Minibinder design against a DUF7226 domain-containing protein

The site on this DUF7226 domain-containing protein, from the Terrabacteria group, posed a problem of mixed chemistry. Its helices presented aromatic and aliphatic side chains among amides and charged groups, next to a loop with exposed backbone. A binder had to cover the nonpolar surface while leaving the polar groups either a partner or access to water. All structures and shifts in binding described here came from computation, and none was checked by experiment.

Target sequence: MISLMEILFEEDKTTEEIAEIMQFDLRQSDYYYNAGKYLCLFEKKDVADEEKTVKKISLSKLGKDTVKLRYKERQLKLVSFILEHEIFNRLFIKVYNSGELPTKEEIQNIMRKNNVCNDGQIVRRSSSVYSWLKCIFNLQNI

Starting 65-residue minibinder: MSEKEELKIYYLRKIRNLIGGLDFFFELQKAARPGSKLKDPEQREEVKETIKNLEKSIEEFKKLL

Modelled complex:
Amino acid sequence: MISLMEILFEEDKTTEEIAEIMQFDLRQSDYYYNAGKYLCLFEKKDVADEEKTVKKISLSKLGKDTVKLRYKERQLKLVSFILEHEIFNRLFIKVYNSGELPTKEEIQNIMRKNNVCNDGQIVRRSSSVYSWLKCIFNLQNI
Amino acid sequence: MSEKEELKIYYLRKIRNLIGGLDFFFELQKAARPGSKLKDPEQREEVKETIKNLEKSIEEFKKLL
């Protein structure tokens, strides 16, 4: 995520350009774009090219302001954006109240209670939620 | 290792994790933008609950000495 933000700070890029620079396939490029959009850090805009319009990914104002921060402050800011979302705020509180990471089943139950997505998607999306939560607490080593 | 020694390590680790969690929370609260849920007054009740769990863990550890 951070490396992609630094690239976009210098110049807006297409999904194909991001895939080439980051050595991602297009699915990975879409994944990181959707993550950045979820945090309000990325935007898409239409840019005229010779014979047609192409879509470029750019940093939002929030994204530009965040990428300029020093490393530790930038990481804490990014985590604070994640925690603005109810599911992550709820799970974060659960971890620091208990001193333990939740199981995927506990995550799924909380996701159901908060109507985060359809029941058919809960298992798949709970793996992403668990991964994000694990990354968050790696900054603290819980 | 005895069961008593395992419990000492467990509660000591839990105390460390609870303190670390509070420290991390306050760093995040400071870093968060205005209007964030992290700055919400309701967070005070969650901090109180964590302190209660910390007090309990300290009492359990003391019983094992």
């Amino acid at each position: 995520m951070i490396s992609l933000m630094e690239i976009l700070f210098e110049e807006d890029k297409t999904t194909e350009e991001i895939a080439e620079i980051m050595q991602f396939d297009l699915r990975q490029s879409d994944y990181y774009y959707n993550a950045g959009k979820y945090l309000c850090l990325f935007e898409k805009k239409d840019v005229a090219d010779e014979e047609k319009t192409v879509k470029k990914i750019s940093l939002s104002k929030l994204g530009k302001d965040t990428v300029k921060l020093r490393y530790k402050e930038r990481q804490l800011k990014l985590v604070s954006f994640i925690l603005e979302h109810e599911i992550f705020n709820r799970l974060f509180i659960k971890v620091y109240n208990s001193g333990e990471l939740p199981t995927k089943e506990e995550i799924q139950n909380i996701m159901r209670k908060n109507n985060v997505c359809n029941d058919g998607q809960i298992v798949r999306r709970s793996s992403s939620v668990y991964s994000w939560l694990k990354c968050i607490f790696n900054l603290q080593n819980i | 290792m005895s069961e008593k020694e395992e419990l000492k390590i467990y509660y000591l680790r839990k105390i460390r994790n609870l303190i670390g969690g509070l420290d991390f929370f306050f760093e995040l609260q400071k870093a968060a933008r205005p209007g964030s849920k992290l700055k919400d007054p309701e967070q005070r009740e969650e901090v109180k609950e964590t302190i209660k769990n910390l007090e309990k863990s300290i009492e359990e550890f003391k019983k094992l000495l």

The binder met the target through two helices and the loop between them. Each variant was made from, and compared with, the best design so far, called the reference. At first this was the starting design.

F24T shortened a residue in binder helix 1 whose ring lay against target F92, I136, F137, L139 and Q140. Predicted affinity stood about level with that of the reference, and the mutation was not kept. Threonine reached only F92 and F137 of that group. Since so much contact could go at little cost, the phenyl ring probably contributed less than its many neighbours suggested.

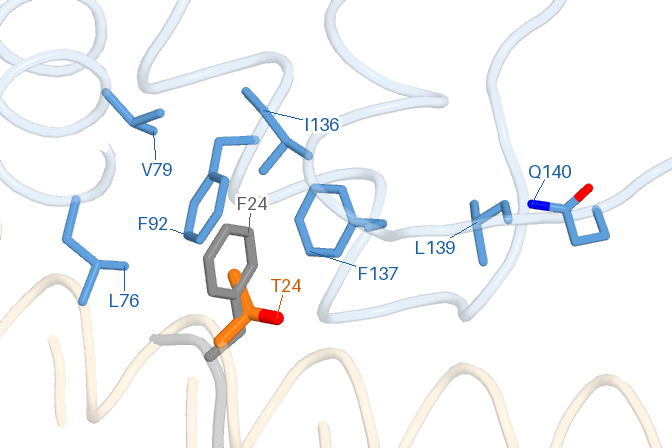
F24T with target residues including F92, I136, F137, L139 and Q140; in the close-ups the old side chain is gray, the new one orange and the target's residues blue. Dashes in these pictures mark polar contacts in a single prediction; the text goes by what most predictions agree on, which may be fewer bonds.

L18D put a carboxylate in helix 1, where leucine had rested against S98 and G99 of the target. Following the mutation, predicted binding was greatly reduced, and the reference stayed. The variant could not be placed on the target with confidence, so its contacts were unknown. A likely explanation was that aspartate removed nonpolar cover and brought in a charge that was costly to strip of water.

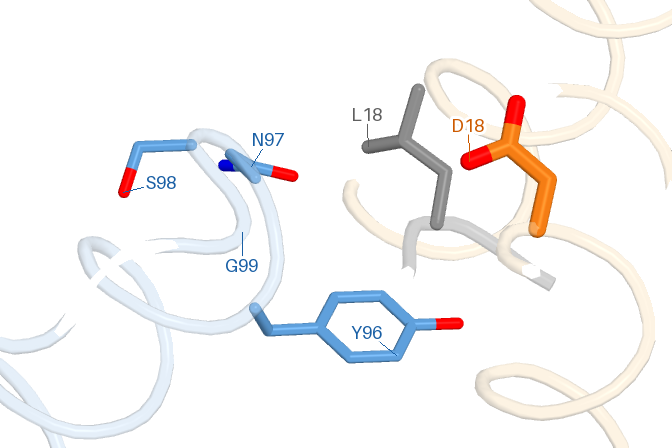
L18D with target Y96, N97, S98 and G99.

T50I changed a helix 2 threonine that touched target Y96 and hydrogen-bonded to target N97. In the prediction it seemed to hurt binding, and it was dropped. Isoleucine touched both residues but made no hydrogen bond, and binder L22 and F24 also lost some packing. Because isoleucine retained the branching of threonine, the missing hydroxyl was a plausible cause.

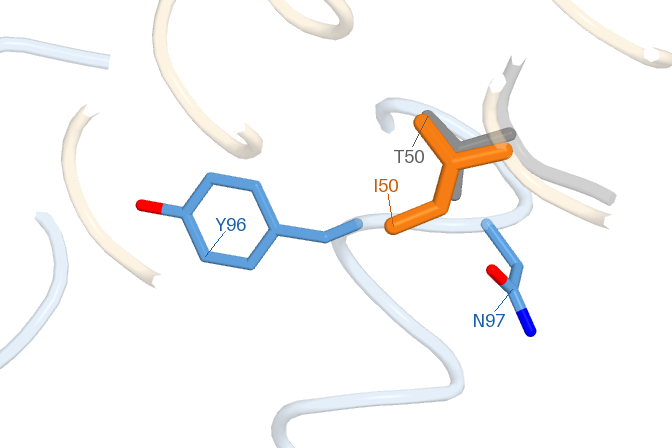
T50I with target Y96 and N97.

A31E lengthened a helix 1 alanine that sat against target L76 and hydrogen-bonded through its backbone to target K77. The variant was predicted to perform much like the reference and was not adopted. Glutamate preserved both interactions and also reached target E73. The backbone bond needed no particular side chain, and contact with another acidic residue presumably offered little.

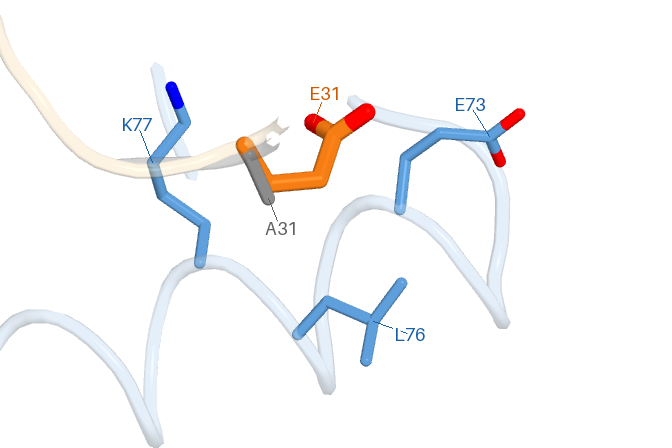
A31E with target E73, L76 and K77.

G21A added a methyl group in helix 1, where glycine had only grazed target Y96 and Q140. The mutation was predicted to weaken binding, so glycine stayed. Alanine pressed against Y96, while binder F25 lost contact with target F92 and binder K37 with target N89. Alanine usually suits a helix better than glycine, but here even a methyl may have hindered close approach.

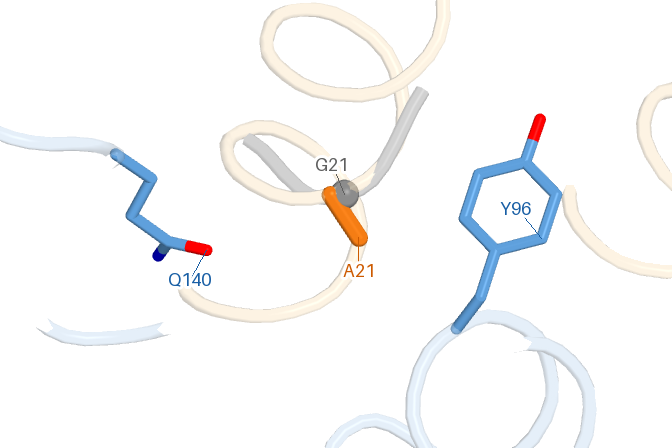
G21A with target Y96 and Q140.

A32V enlarged a residue in the binder loop that made only glancing contact with target K77 and S80. Computed affinity fell below that of the reference, which was retained. Valine still only brushed S80. Binder E27 lost its salt bridge to target K72, binder F25 came away from target F92, and binder F24 traded target F137 for V79. The branched side chain appeared to have shifted the interface without adding useful packing of its own.

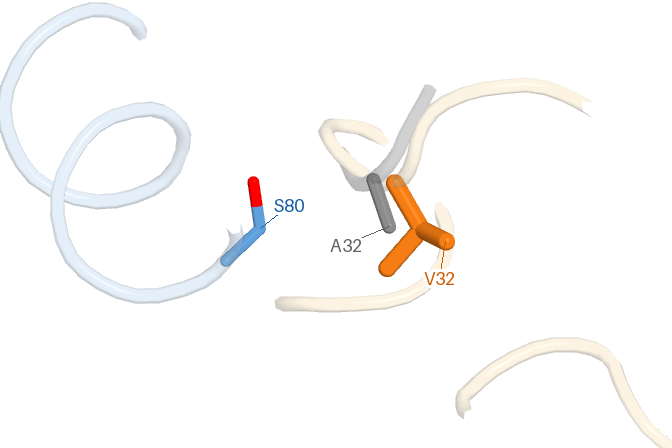
A32V with target S80.

L22V trimmed a helix 1 leucine that leaned on target Y96. After the mutation, modelled binding was essentially unaltered, and leucine was kept. Valine scarcely reached Y96, and binder F24 and F25 lost some packing, but binder Q43 gained a hydrogen bond to target N89 and binder E49 met target N97. Either these changes balanced, or the leucine contact had been worth little.

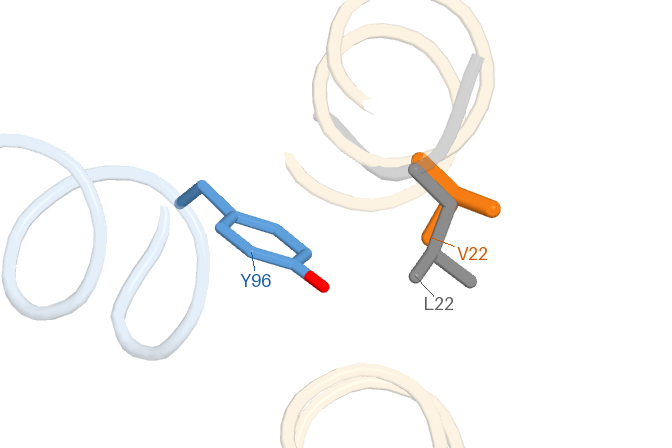
L22V with target Y96.

A32T placed threonine at the loop alanine that lay just within reach of target K77 and S80. It appeared to harm predicted binding and was set aside. Like valine, threonine only skimmed S80, and binder F24 again swapped target F137 for V79. A polar and a nonpolar side chain of similar shape had both done worse than alanine, which pointed to bulk or beta-branching as the difficulty.

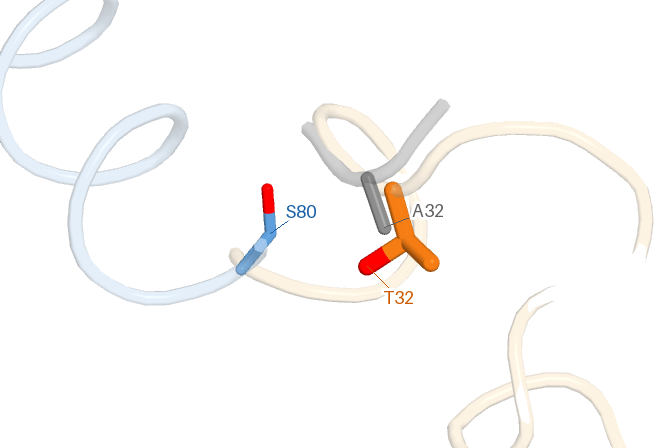
A32T with target S80.

L38K introduced a charge at a binder loop leucine that lay against target S80 and L83. The variant was predicted to underperform the reference and was discarded. Lysine left those residues and hydrogen-bonded to target N89, while the neighbouring binder K37 lost its salt bridge to target E86. The new bond probably did not repay the lost nonpolar contact and ion pair.

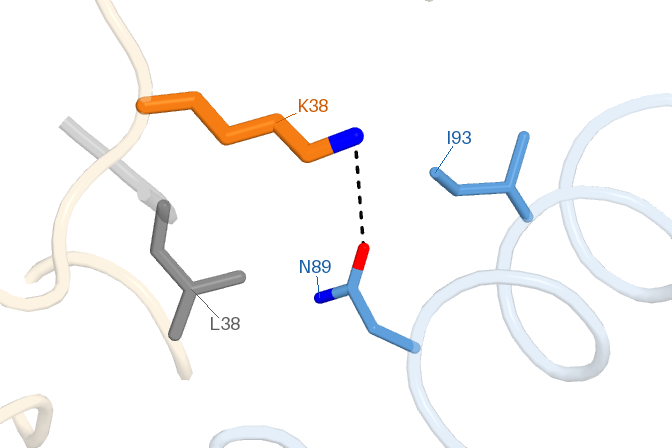
L38K with target N89 and I93, the old binder superimposed on the new pose.

N17K replaced a helix 1 asparagine that touched target G99 and hydrogen-bonded to its backbone. The mutation was predicted to leave binding about the same and was not carried forward. Lysine stayed against G99 without the hydrogen bond. That bond seemed to be worth little in this design, as is common where water can substitute.

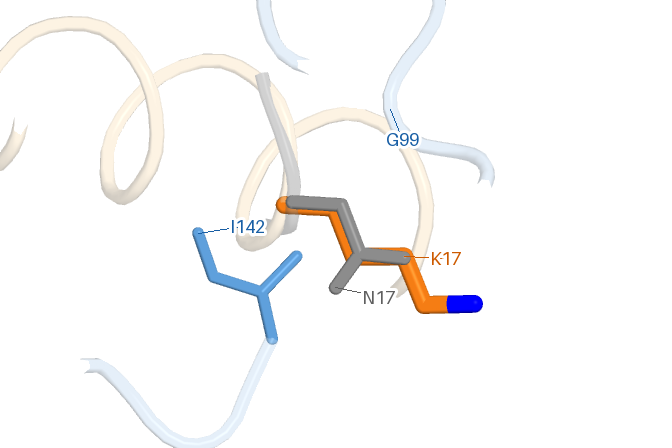
N17K with target G99 and I142.

E49T removed a charge from helix 2, where glutamate made marginal contact with target N97. Expected affinity was on a par with that of the reference, so glutamate remained. Threonine settled against N97, and no other contact changed. A little more packing on this amide apparently brought no benefit.

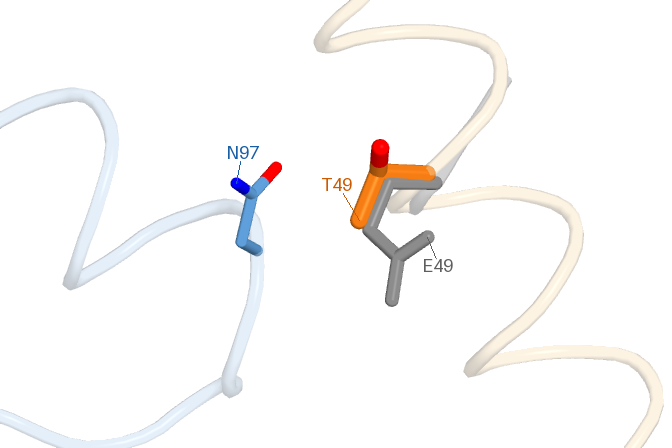
E49T with target N97.

F24H put an imidazole in place of the phenyl ring that contacted target F92, I136, F137, L139 and Q140. Following this mutation, predicted binding was enhanced, and the variant became the reference. Histidine hydrogen-bonded to target Y96 and stayed against Q140. Binder N17 gained contact with target F137 and a backbone hydrogen bond to Q140, although binder L22, F25 and L28 each gave up some packing on the target's aromatic rings. As threonine had merely matched phenylalanine, a ring with polar atoms may have been the better fit for a patch that mixed nonpolar side chains with a hydroxyl and an amide.

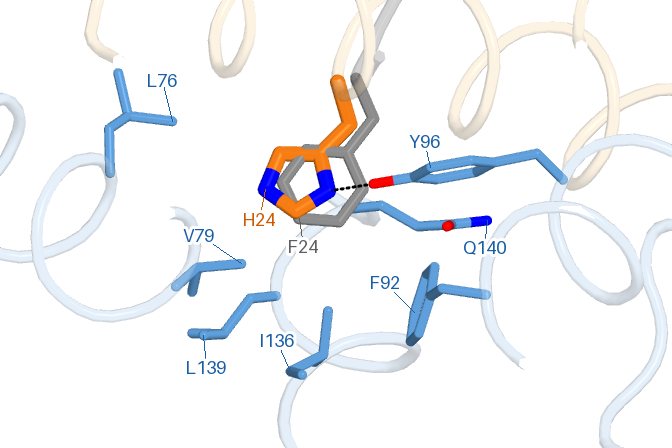
F24H with target residues including F92, Y96, I136, L139 and Q140.

V47H, made on the reference carrying F24H, changed a helix 2 valine that lay at the fringe of target I93, Y96 and N97. It seemed to help binding in the prediction, and the double mutant became the reference. H47 both rested on Y96 and hydrogen-bonded to it. Binder H24 gave up its own bond to Y96 and touched target L139, while binder L22 regained Y96 and binder F25 regained target F92. The longer side chain probably bridged a gap that valine had left, giving the tyrosine a polar partner while helix 1 recovered its packing.

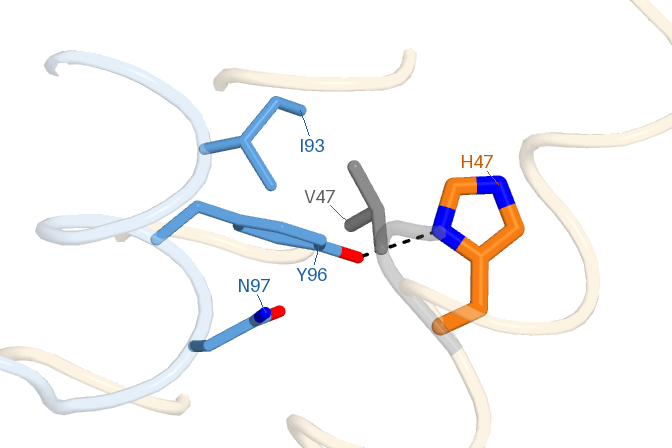
V47H with target I93, Y96 and N97.

F25L exchanged a helix 1 ring, seated against target F92 and Y96, for an aliphatic side chain. The variant was predicted to underperform the reference by a wide margin and was not kept. Leucine reached only Y96, and binder H47 no longer packed against that tyrosine. The phenyl ring may have both filled the space by the target's aromatic pair and supported the arrangement around H47. Loss of the F92 contact alone was unlikely to explain the drop, since L22V had also lost it with little effect.

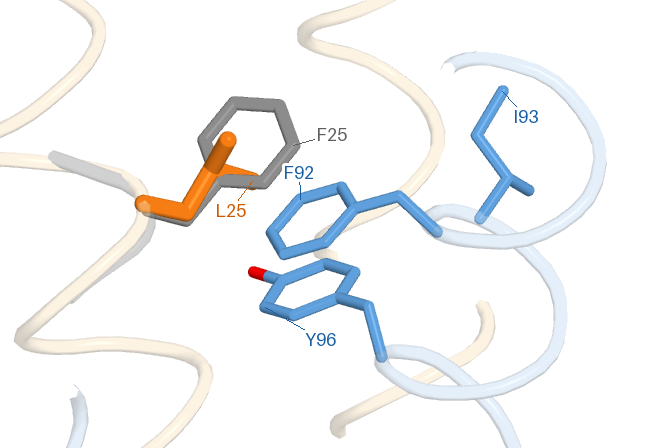
F25L with target F92, I93 and Y96.

Y10F took the hydroxyl from a helix 1 tyrosine that, in the reference, touched target E100 and hydrogen-bonded to it. The computation indicated no real change in binding, and tyrosine stayed. Phenylalanine kept the contact without the bond, suggesting that water served the carboxylate about as well as the hydroxyl had.

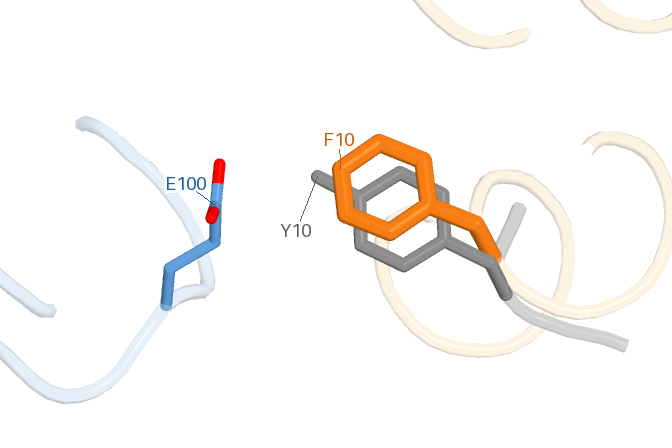
Y10F with target E100.

T50N put an amide at the helix 2 threonine, which by then lay against target Y96 and hydrogen-bonded both to the Y96 backbone and to target N97. Predicted affinity stood below that of the reference, and threonine was retained. Asparagine preserved the interactions with Y96 but not the bond to N97, and binder L18 lost contact with target S98. Isoleucine had forfeited the same bond, so the position probably needed a hydroxyl placed to reach N97, with polarity alone being insufficient.

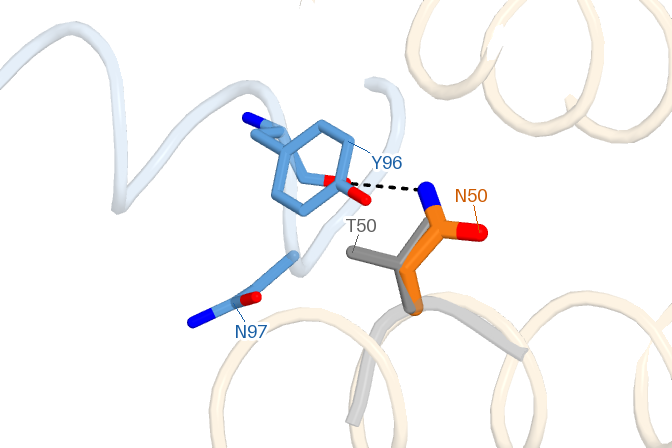
T50N with target Y96 and N97.

The best design overall was F24H/V47H. It was predicted to bind far better than the starting design, and its interface was modelled with confidence.

Final sequence: MSEKEELKIYYLRKIRNLIGGLDHFFELQKAARPGSKLKDPEQREEHKETIKNLEKSIEEFKKLL

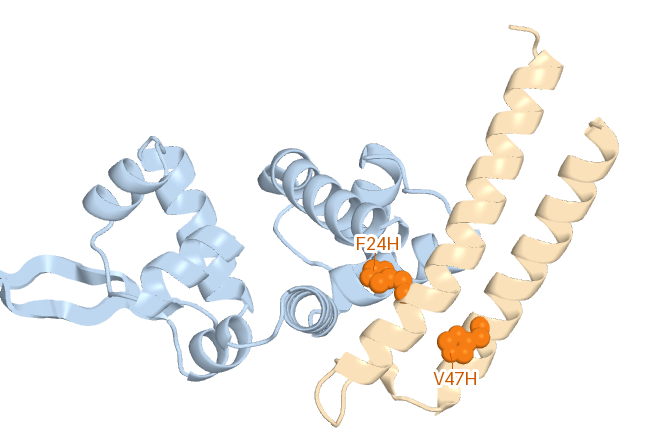
The whole final complex, with the target in pale blue, the binder in pale orange and the side chains changed by F24H/V47H as orange spheres.

Taken together, the predictions favored a binder that surrounded target Y96 with both packing and a polar partner. On the binder, this meant an aromatic ring at 25 against target F92 and Y96, histidine at 47 to reach the tyrosine, histidine at 24 beside target I136, L139 and Q140, and threonine at 50 to bond with target N97. They also favored leucine at 18 over target S98 and G99, leucine at 38 against target L83, and small residues at 21 (glycine) and 32 (alanine). Binder positions 10, 17, 22, 31 and 49 each tolerated the one substitution tried. The largest predicted penalties came from aspartate at 18 and leucine at 25. The other changes to avoid, by the same predictions, were a methyl at 21, beta-branching at 32, lysine at 38, and replacements at 50 that gave up the bond to target N97.